Scientist: The target is a gamma-glutamylcyclotransferase family protein from Comamonadaceae: MPDETLHPFSRYVFVYGTLRRGGSNDITRLTPRAAFLGEATVCGTLYDLGAYPGIALHLVDVAEQGDFSVHGEVYAISPELEIRLDEIEGLLPEPNGEYEKREISVSVGGQQLQCLVYEINSEYLQNATRIVHGDWMSGRRP

The starting nanobody, numbered sequentially along its chain, is: QVQLVESGGGLVQAEGSLRLSCLVSGDTGSAKFMGWYRQAPGKQREFVARISFRGRITYADSVRGRFTISKDNSKKTLYLQMGSLQPEDTAVYYCRLLTIDDYWGQGTQVTVSS

Predicted structure:
């Protein structure tokens, strides 16, 4: 198994769309390998952008006004994998402005972890449909 | 499986134009970007242009204003219209489909003579 054991993890990432297990860009197929830590939810609104989704994060909890939970997965990743994800999400080699990299606290496995998340820029939401149940993989799972 | 096939390269005089094509076959999944890269002899492969699924375009500074990327989804073809070509644009040009699988074409040679 080339170099997975030689690339220590340095960051956590919350993935909610095509990077999820079984998704079209399944993160578990990348090298160096991500380490799965568990499923989680975060507070936000999930939008259908066609071939992929976008999250708009909520900094203030508004759960009492409806279901603003977005389902996802948390992985530990190496610096090398972070660079690859940044490229996939359009931040490298030059940012295109569609997604922005954020850090949020995510509860997973009884722990609070600071996770990277790729949030959609609001400029791209003008005609987007909300995925009310917050789960990109619902109806897309094999 | 996805395949990318470039065409349209060749020899052109300085200040001339070429149009590259990249035919995409297979299931592209949820690819967010398609793009063009190039590699001159003795240099690292470098970014030229990309277009997102939703049509957002990014150019390298060295080609901005001279090159135009476009796509035709019905023909599954990515294009690069190259104008005002200069000898430093001489390189092998590669089509890329940016997914987790990271597909590249075989490349097409562009040679710009002075």
């Amino acid at each position: 198994m080339p170099d997975e054991t030689l690339h220590p993890f340095s960051r956590y990432v919350f993935v909610y769309g095509t990077l999820r297990r079984g998704g079209s860009n399944d993160i578990t197929r990348l090298t160096p390998r991500a380490a799965f830590l568990g499923e989680a939810t975060v507070c936000g609104t999930l939008y259908d952008l066609g071939a992929y989704p976008g999250i708009a994060l909520h900094l203030v909890d508004v759960a009492e006004q409806g279901d603003f939970s977005v389902h996802g997965e948390v992985y530990a990743i190496s610096p090398e994998l972070e660079i690859r994800l940044d490229e996939i999400e359009g931040l490298l080699p030059e940012p295109n402005g569609e997604y922005e990299k954020r850090e949020i606290s995510v509860s997973v496995g009884g722990q609070q972890l600071q996770c990277l998340v790729y949030e959609i820029n609001s400029e791209y939401l003008q005609n987007a449909t909300r995925i009310v149940h917050g789960d990109w993989m619902s109806g897309r799972r094999p | 499986q996805v395949q990318l096939v470039e065409s349209g390269g060749g020899l052109v005089q300085a200040e001339g134009s070429l149009r590259l094509s990249c035919l995409v076959s297979g299931d592209t999944g949820s690819a967010k970007f398609m793009g063009w890269y190039r590699q001159a002899p003795g240099k690292q492969r470098e970014f030229v242009a990309r277009i997102s699924f939703r049509g957002r375009i990014t150019y390298a500074d060295s080609v901005r204003g001279r090159f135009t990327i476009s796509k035709d989804n019905s023909k599954k073809t990515l294009y690069l219209q190259m104008g005002s070509l200069q000898p430093e644009d001489t390189a092998v040009y590669y089509c890329r489909l940016l997914t987790i699988d990271d597909y590249w074409g075989q490349g097409t040679q562009v040679t710009v003579s002075s």

All structures and binding effects here are computed predictions, with none measured in a laboratory.

Scientist: What is the verdict on Ile100→Leu in the binder's CDR3?

Colleague: Detrimental, by prediction. Ile100 rests against the target's Asn25, Arg29 and Leu30, and its backbone hydrogen-bonds to Asn25. The mutant has no reliable pose. Leucine is just as hydrophobic but branches farther out, so shape may matter here.

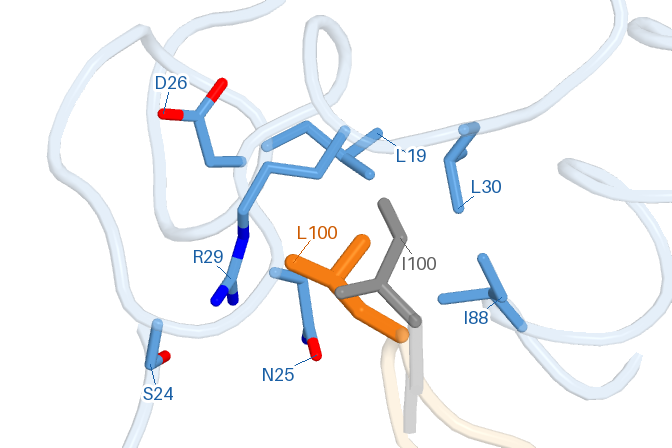
Ile100→Leu near target Asn25, Arg29 and Leu30, with the old side chain gray, the new one orange and target residues blue. The close-ups each come from a single predicted structure, whose polar contacts are dashed; only those that persist from model to model count as bonds in the text.

Scientist: Compare the Thr99→His mutant with the current lead: which binds more tightly?

Colleague: The current lead is predicted to. In CDR3, Thr99 hydrogen-bonds through its backbone to the target's Arg84. With histidine, the binder cannot be placed with confidence. Perhaps the larger ring unsettles the loop.

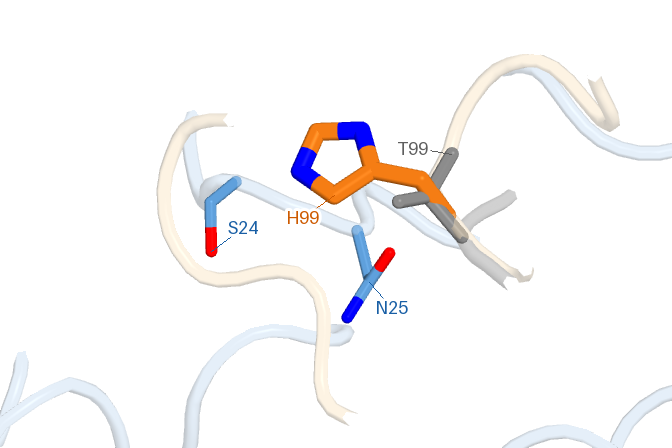
Thr99→His with target Ser24 and Asn25.

Scientist: Does Phe53→Trp give the target a stronger partner?

Colleague: Yes, a stronger one in the predictions, and it becomes the current lead. This CDR2 phenylalanine lies against the target's Ala51 and Tyr52, and the broader tryptophan also covers Gly50. The binder's Ser52 gains a hydrogen bond to target Glu98, so the benefit may extend beyond the ring.

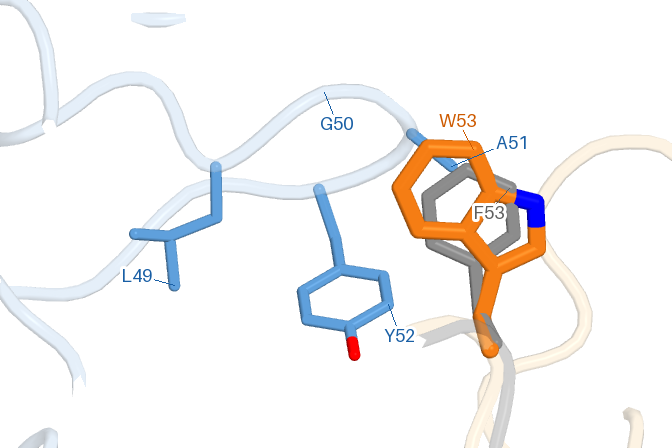
Phe53→Trp with target Gly50, Ala51 and Tyr52.

Scientist: How does Lys32→Tyr change binding?

Colleague: It is predicted to erode it. Lys32, in CDR1, forms a salt bridge with the target's Glu89 and lies against its Tyr52 and Tyr99. The neutral tyrosine meets target Asn25, Leu30 and Ile88 instead, in a shifted pose. The binder's Arg54 takes over the bridge, but its Ser30 loses hydrogen bonds. The lysine probably helps hold the binder in position.

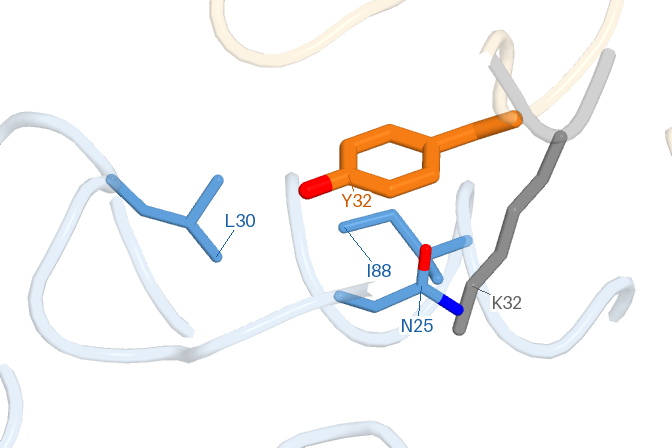
Lys32→Tyr with target Asn25, Leu30 and Ile88, the old binder overlaid on the new pose.

Scientist: What happens to binding in the Arg50→Lys mutant?

Colleague: It likely goes up a great deal, making this the current lead. Both CDR2 side chains are positive and hydrogen-bond to the backbone of target Gly90, Leu92 and Glu94. Lysine also touches target Asn96, and the binder's Arg54 and Ile100 gain packing. Its smaller tip may fit the loop better, though these modest changes hardly explain so large a gain.

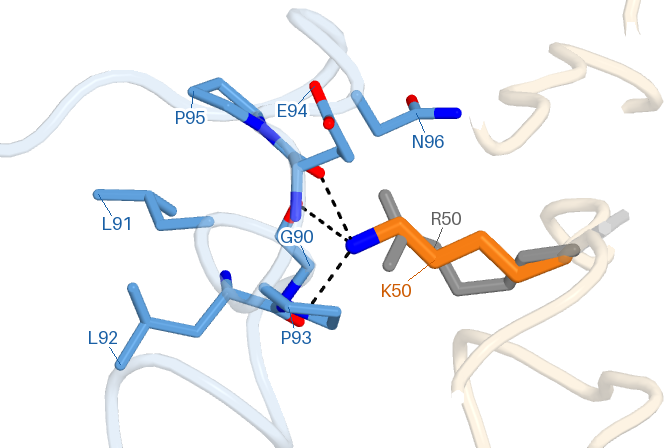
Arg50→Lys with target Gly90, Leu92, Glu94 and Asn96.

Scientist: What is the verdict on Phe33→Tyr together with Asp102→Gly?

Colleague: Strongly detrimental, by prediction. In CDR1, tyrosine keeps Phe33's packing against target Glu89, Gly90 and Asn96 and adds a hydrogen bond to the Glu89 backbone. In CDR3, Asp102 only grazes target Arg84, and glycine makes no lasting contact. The hydroxyl may fit awkwardly, or glycine may loosen the loop, but the two edits cannot be separated.

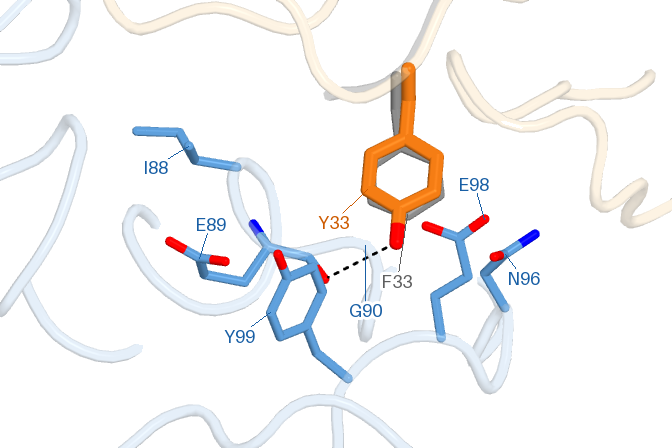
Phe33→Tyr with target Glu89, Gly90 and Asn96.

Scientist: Which binds more tightly, the current lead or a mutant with Ser30→Val and Lys50→His?

Colleague: The mutant is predicted to, and both edits carry forward. In CDR1, Ser30 hydrogen-bonds to target Ser24 and the Ala51 backbone. Valine instead packs against target Ser24, Ala51 and Tyr52, while its backbone bonds to Asn25. His50 gives up lysine's hydrogen bonds and merely brushes target Leu92 and Pro93, and the binder's Phe33 gains contact with target Glu98 and Tyr99. Better packing may outweigh the lost bonds, but neither edit can take the credit alone.

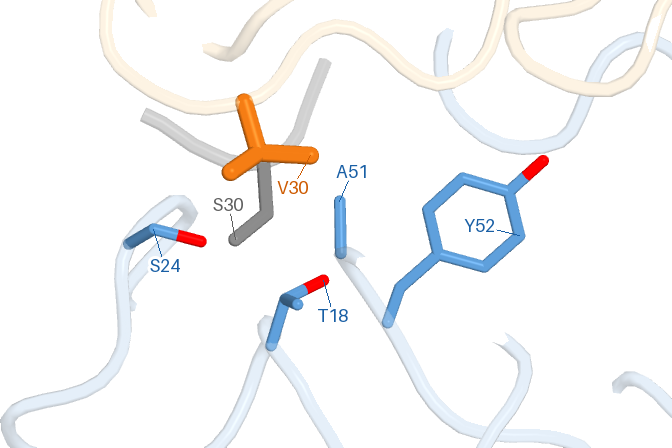
Ser30→Val with target Thr18, Ser24, Ala51 and Tyr52.

Scientist: Does Phe33→Leu make a stronger partner?

Colleague: No, a weaker one is predicted. The phenyl ring now contacts target Glu89, Gly90, Asn96, Glu98 and Tyr99, whereas leucine only skims Glu87, Gly90 and Asn96. A smaller, branched side chain apparently cannot cover the same surface.

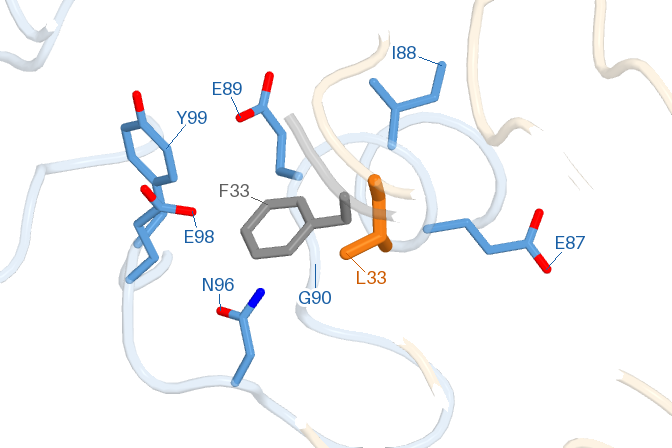
Phe33→Leu with target Glu89, Gly90, Asn96, Glu98 and Tyr99.

Scientist: How does Trp53→Leu change binding?

Colleague: It leaves predicted binding about as is, so the current lead stays. Leucine keeps contact with target Tyr52 but loses Gly50 and Ala51. That suggests tryptophan's extra reach is dispensable here, and the contacts do not explain why leucine matches it when phenylalanine fell short earlier.

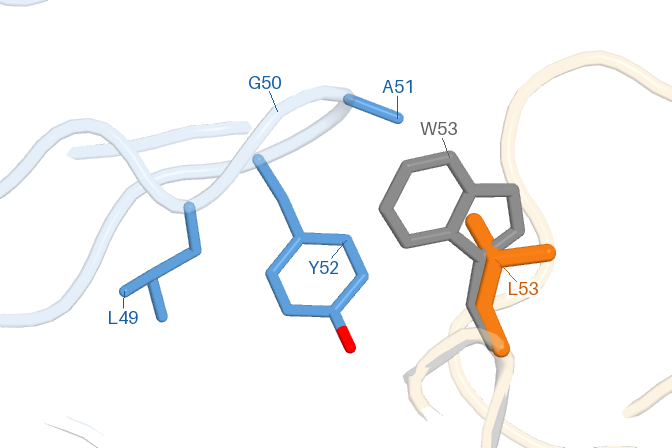
Trp53→Leu with target Gly50, Ala51 and Tyr52.

Scientist: What happens to binding with Phe33→Met?

Colleague: It likely goes down. Of the ring's contacts, methionine keeps only target Gly90, and the binder's Phe47, Trp53 and Arg54 also lose some packing. As with leucine, hydrophobicity without a flat ring seems insufficient.

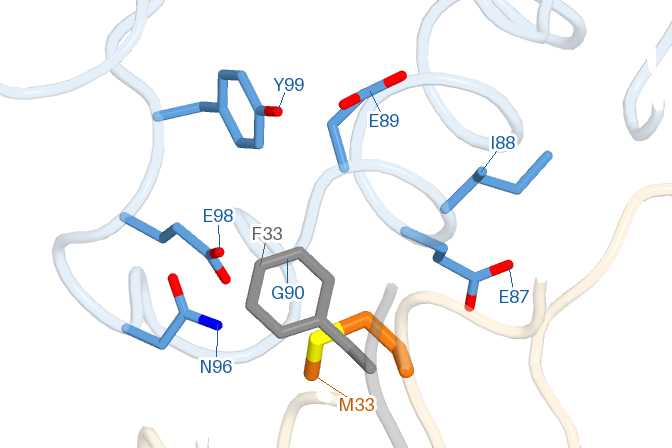
Phe33→Met with target Glu89, Gly90, Asn96, Glu98 and Tyr99.

Scientist: What is the verdict on Lys32→Glu with Arg96→Asp?

Colleague: The prediction is severely detrimental. Lys32 pairs with target Glu89, and CDR3's Arg96 with target Glu87. The mutant has no dependable pose. Reversing both charges would put acids opposite acids, so repulsion is plausible, though each edit's share is unknown.

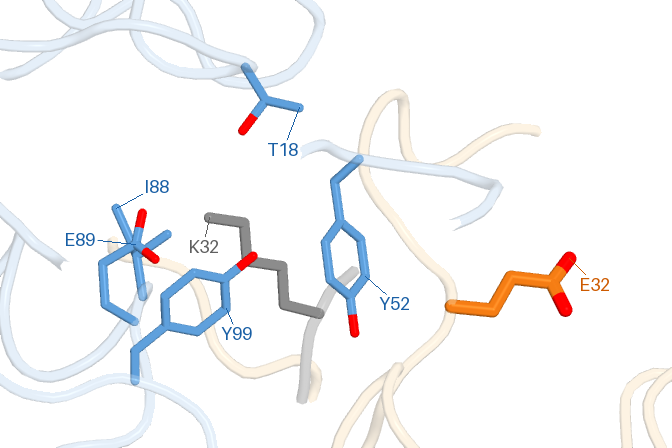
Lys32→Glu with target Tyr52, Glu89 and Tyr99, the mutant overlaid on the earlier pose.

Scientist: Between the current lead and a mutant with Val30→Ser and Trp53→Phe, which binds more tightly?

Colleague: The current lead, according to the predictions. Serine keeps target Ser24 and the backbone bond to Asn25 but loses Ala51 and Tyr52, while phenylalanine touches only Tyr52. Neither now reaches Ala51, and the binder's Phe33 loses target Glu98 and Tyr99. Thinner packing may be the cause, but these reversions come as a pair.

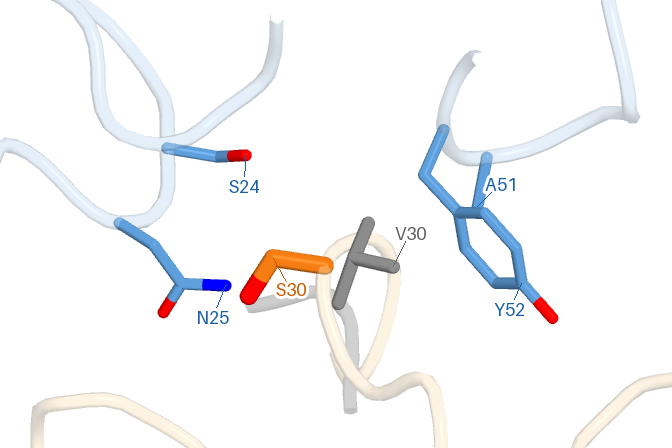
Val30→Ser with target Ser24, Asn25, Ala51 and Tyr52.

Scientist: Would Phe33→Asn with Leu98→His give a stronger partner?

Colleague: No, a far weaker one is expected. Phe33 spans the patch around target Gly90, and CDR3's Leu98 leans on target Glu87. With more polar residues at both positions, no trustworthy pose emerges. Losing the ring fits the earlier results, but histidine may contribute too.

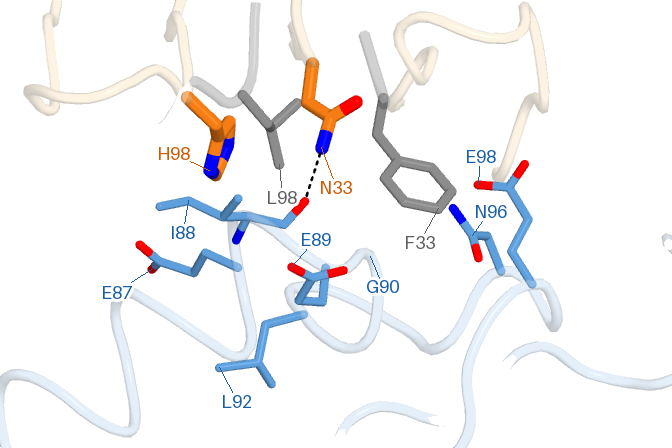
Phe33→Asn and Leu98→His with target Glu87, Glu89, Gly90 and Asn96.

Scientist: How does Lys32→Val change binding?

Colleague: It sharply erodes predicted binding. Valine has neither the charge to pair with target Glu89 nor, presumably, lysine's reach along Tyr52 and Tyr99, and the pose becomes uncertain. This edit stands alone, so it points directly to the lysine's importance.

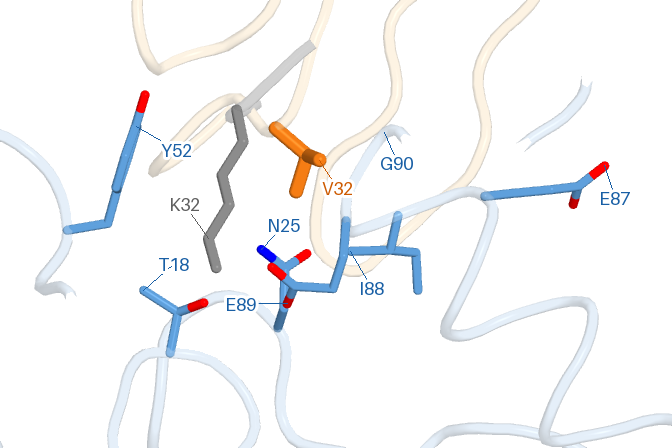
Lys32→Val with target Tyr52, Ile88 and Glu89, the mutant overlaid on the earlier pose.

Scientist: What happens to binding with Tyr59→Val?

Colleague: It likely stays put, and the edit is not kept. Either side chain at this CDR2 position scarcely contacts target Glu94, so there is probably little to gain or lose.

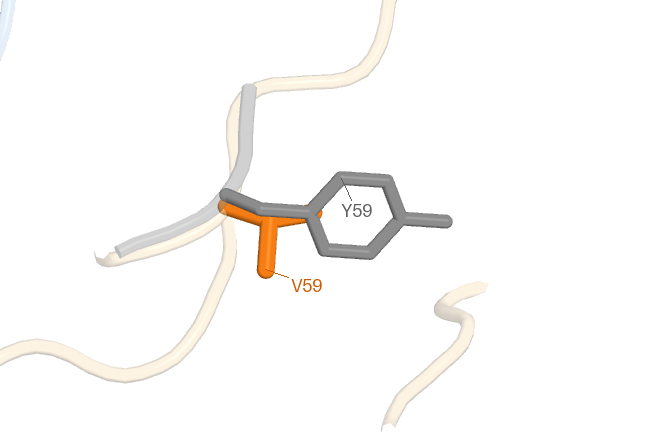
Tyr59→Val, with no target residue close enough to be drawn.

Scientist: Which design comes out best overall?

Colleague: The one carrying Ser30→Val, Arg50→His and Phe53→Trp, which has a confidently modelled interface and is predicted to bind far better than the start: QVQLVESGGGLVQAEGSLRLSCLVSGDTGVAKFMGWYRQAPGKQREFVAHISWRGRITYADSVRGRFTISKDNSKKTLYLQMGSLQPEDTAVYYCRLLTIDDYWGQGTQVTVSS

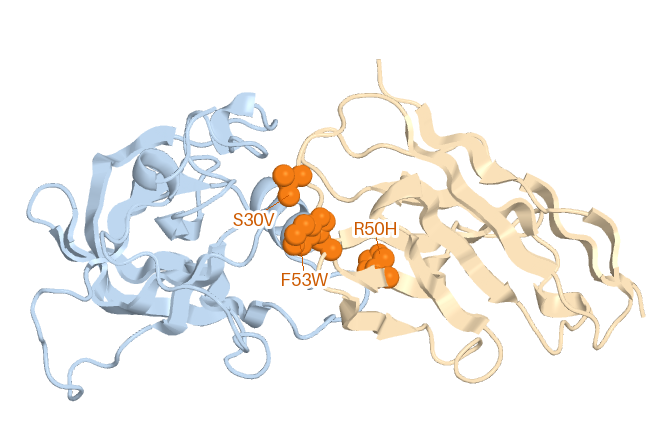
The final complex, with the target pale blue, the binder pale orange and side chains that differ from the start as orange spheres.

Scientist: So what does this target want from a binder?

Colleague: The predictions favor positive side chains facing its acidic residues: binder Lys32 at Glu89 and, though never changed alone, Arg96 at Glu87. They favor a phenyl ring at binder position 33, over target Gly90, and CDR3 with Thr99 and Ile100 intact. Around target Ala51 and Tyr52, they favor tryptophan or leucine at binder position 53, and possibly valine at 30. At position 50, lysine beats arginine, and histidine works alongside Val30. The binder's Arg54, Arg56 and Asp101 also make contacts but are untested.

The predictions argue against removing the positive charge at 32, placing acids opposite the target's glutamates, trading Phe33 for an aliphatic chain, or assuming that a swap as mild as isoleucine to leucine is harmless.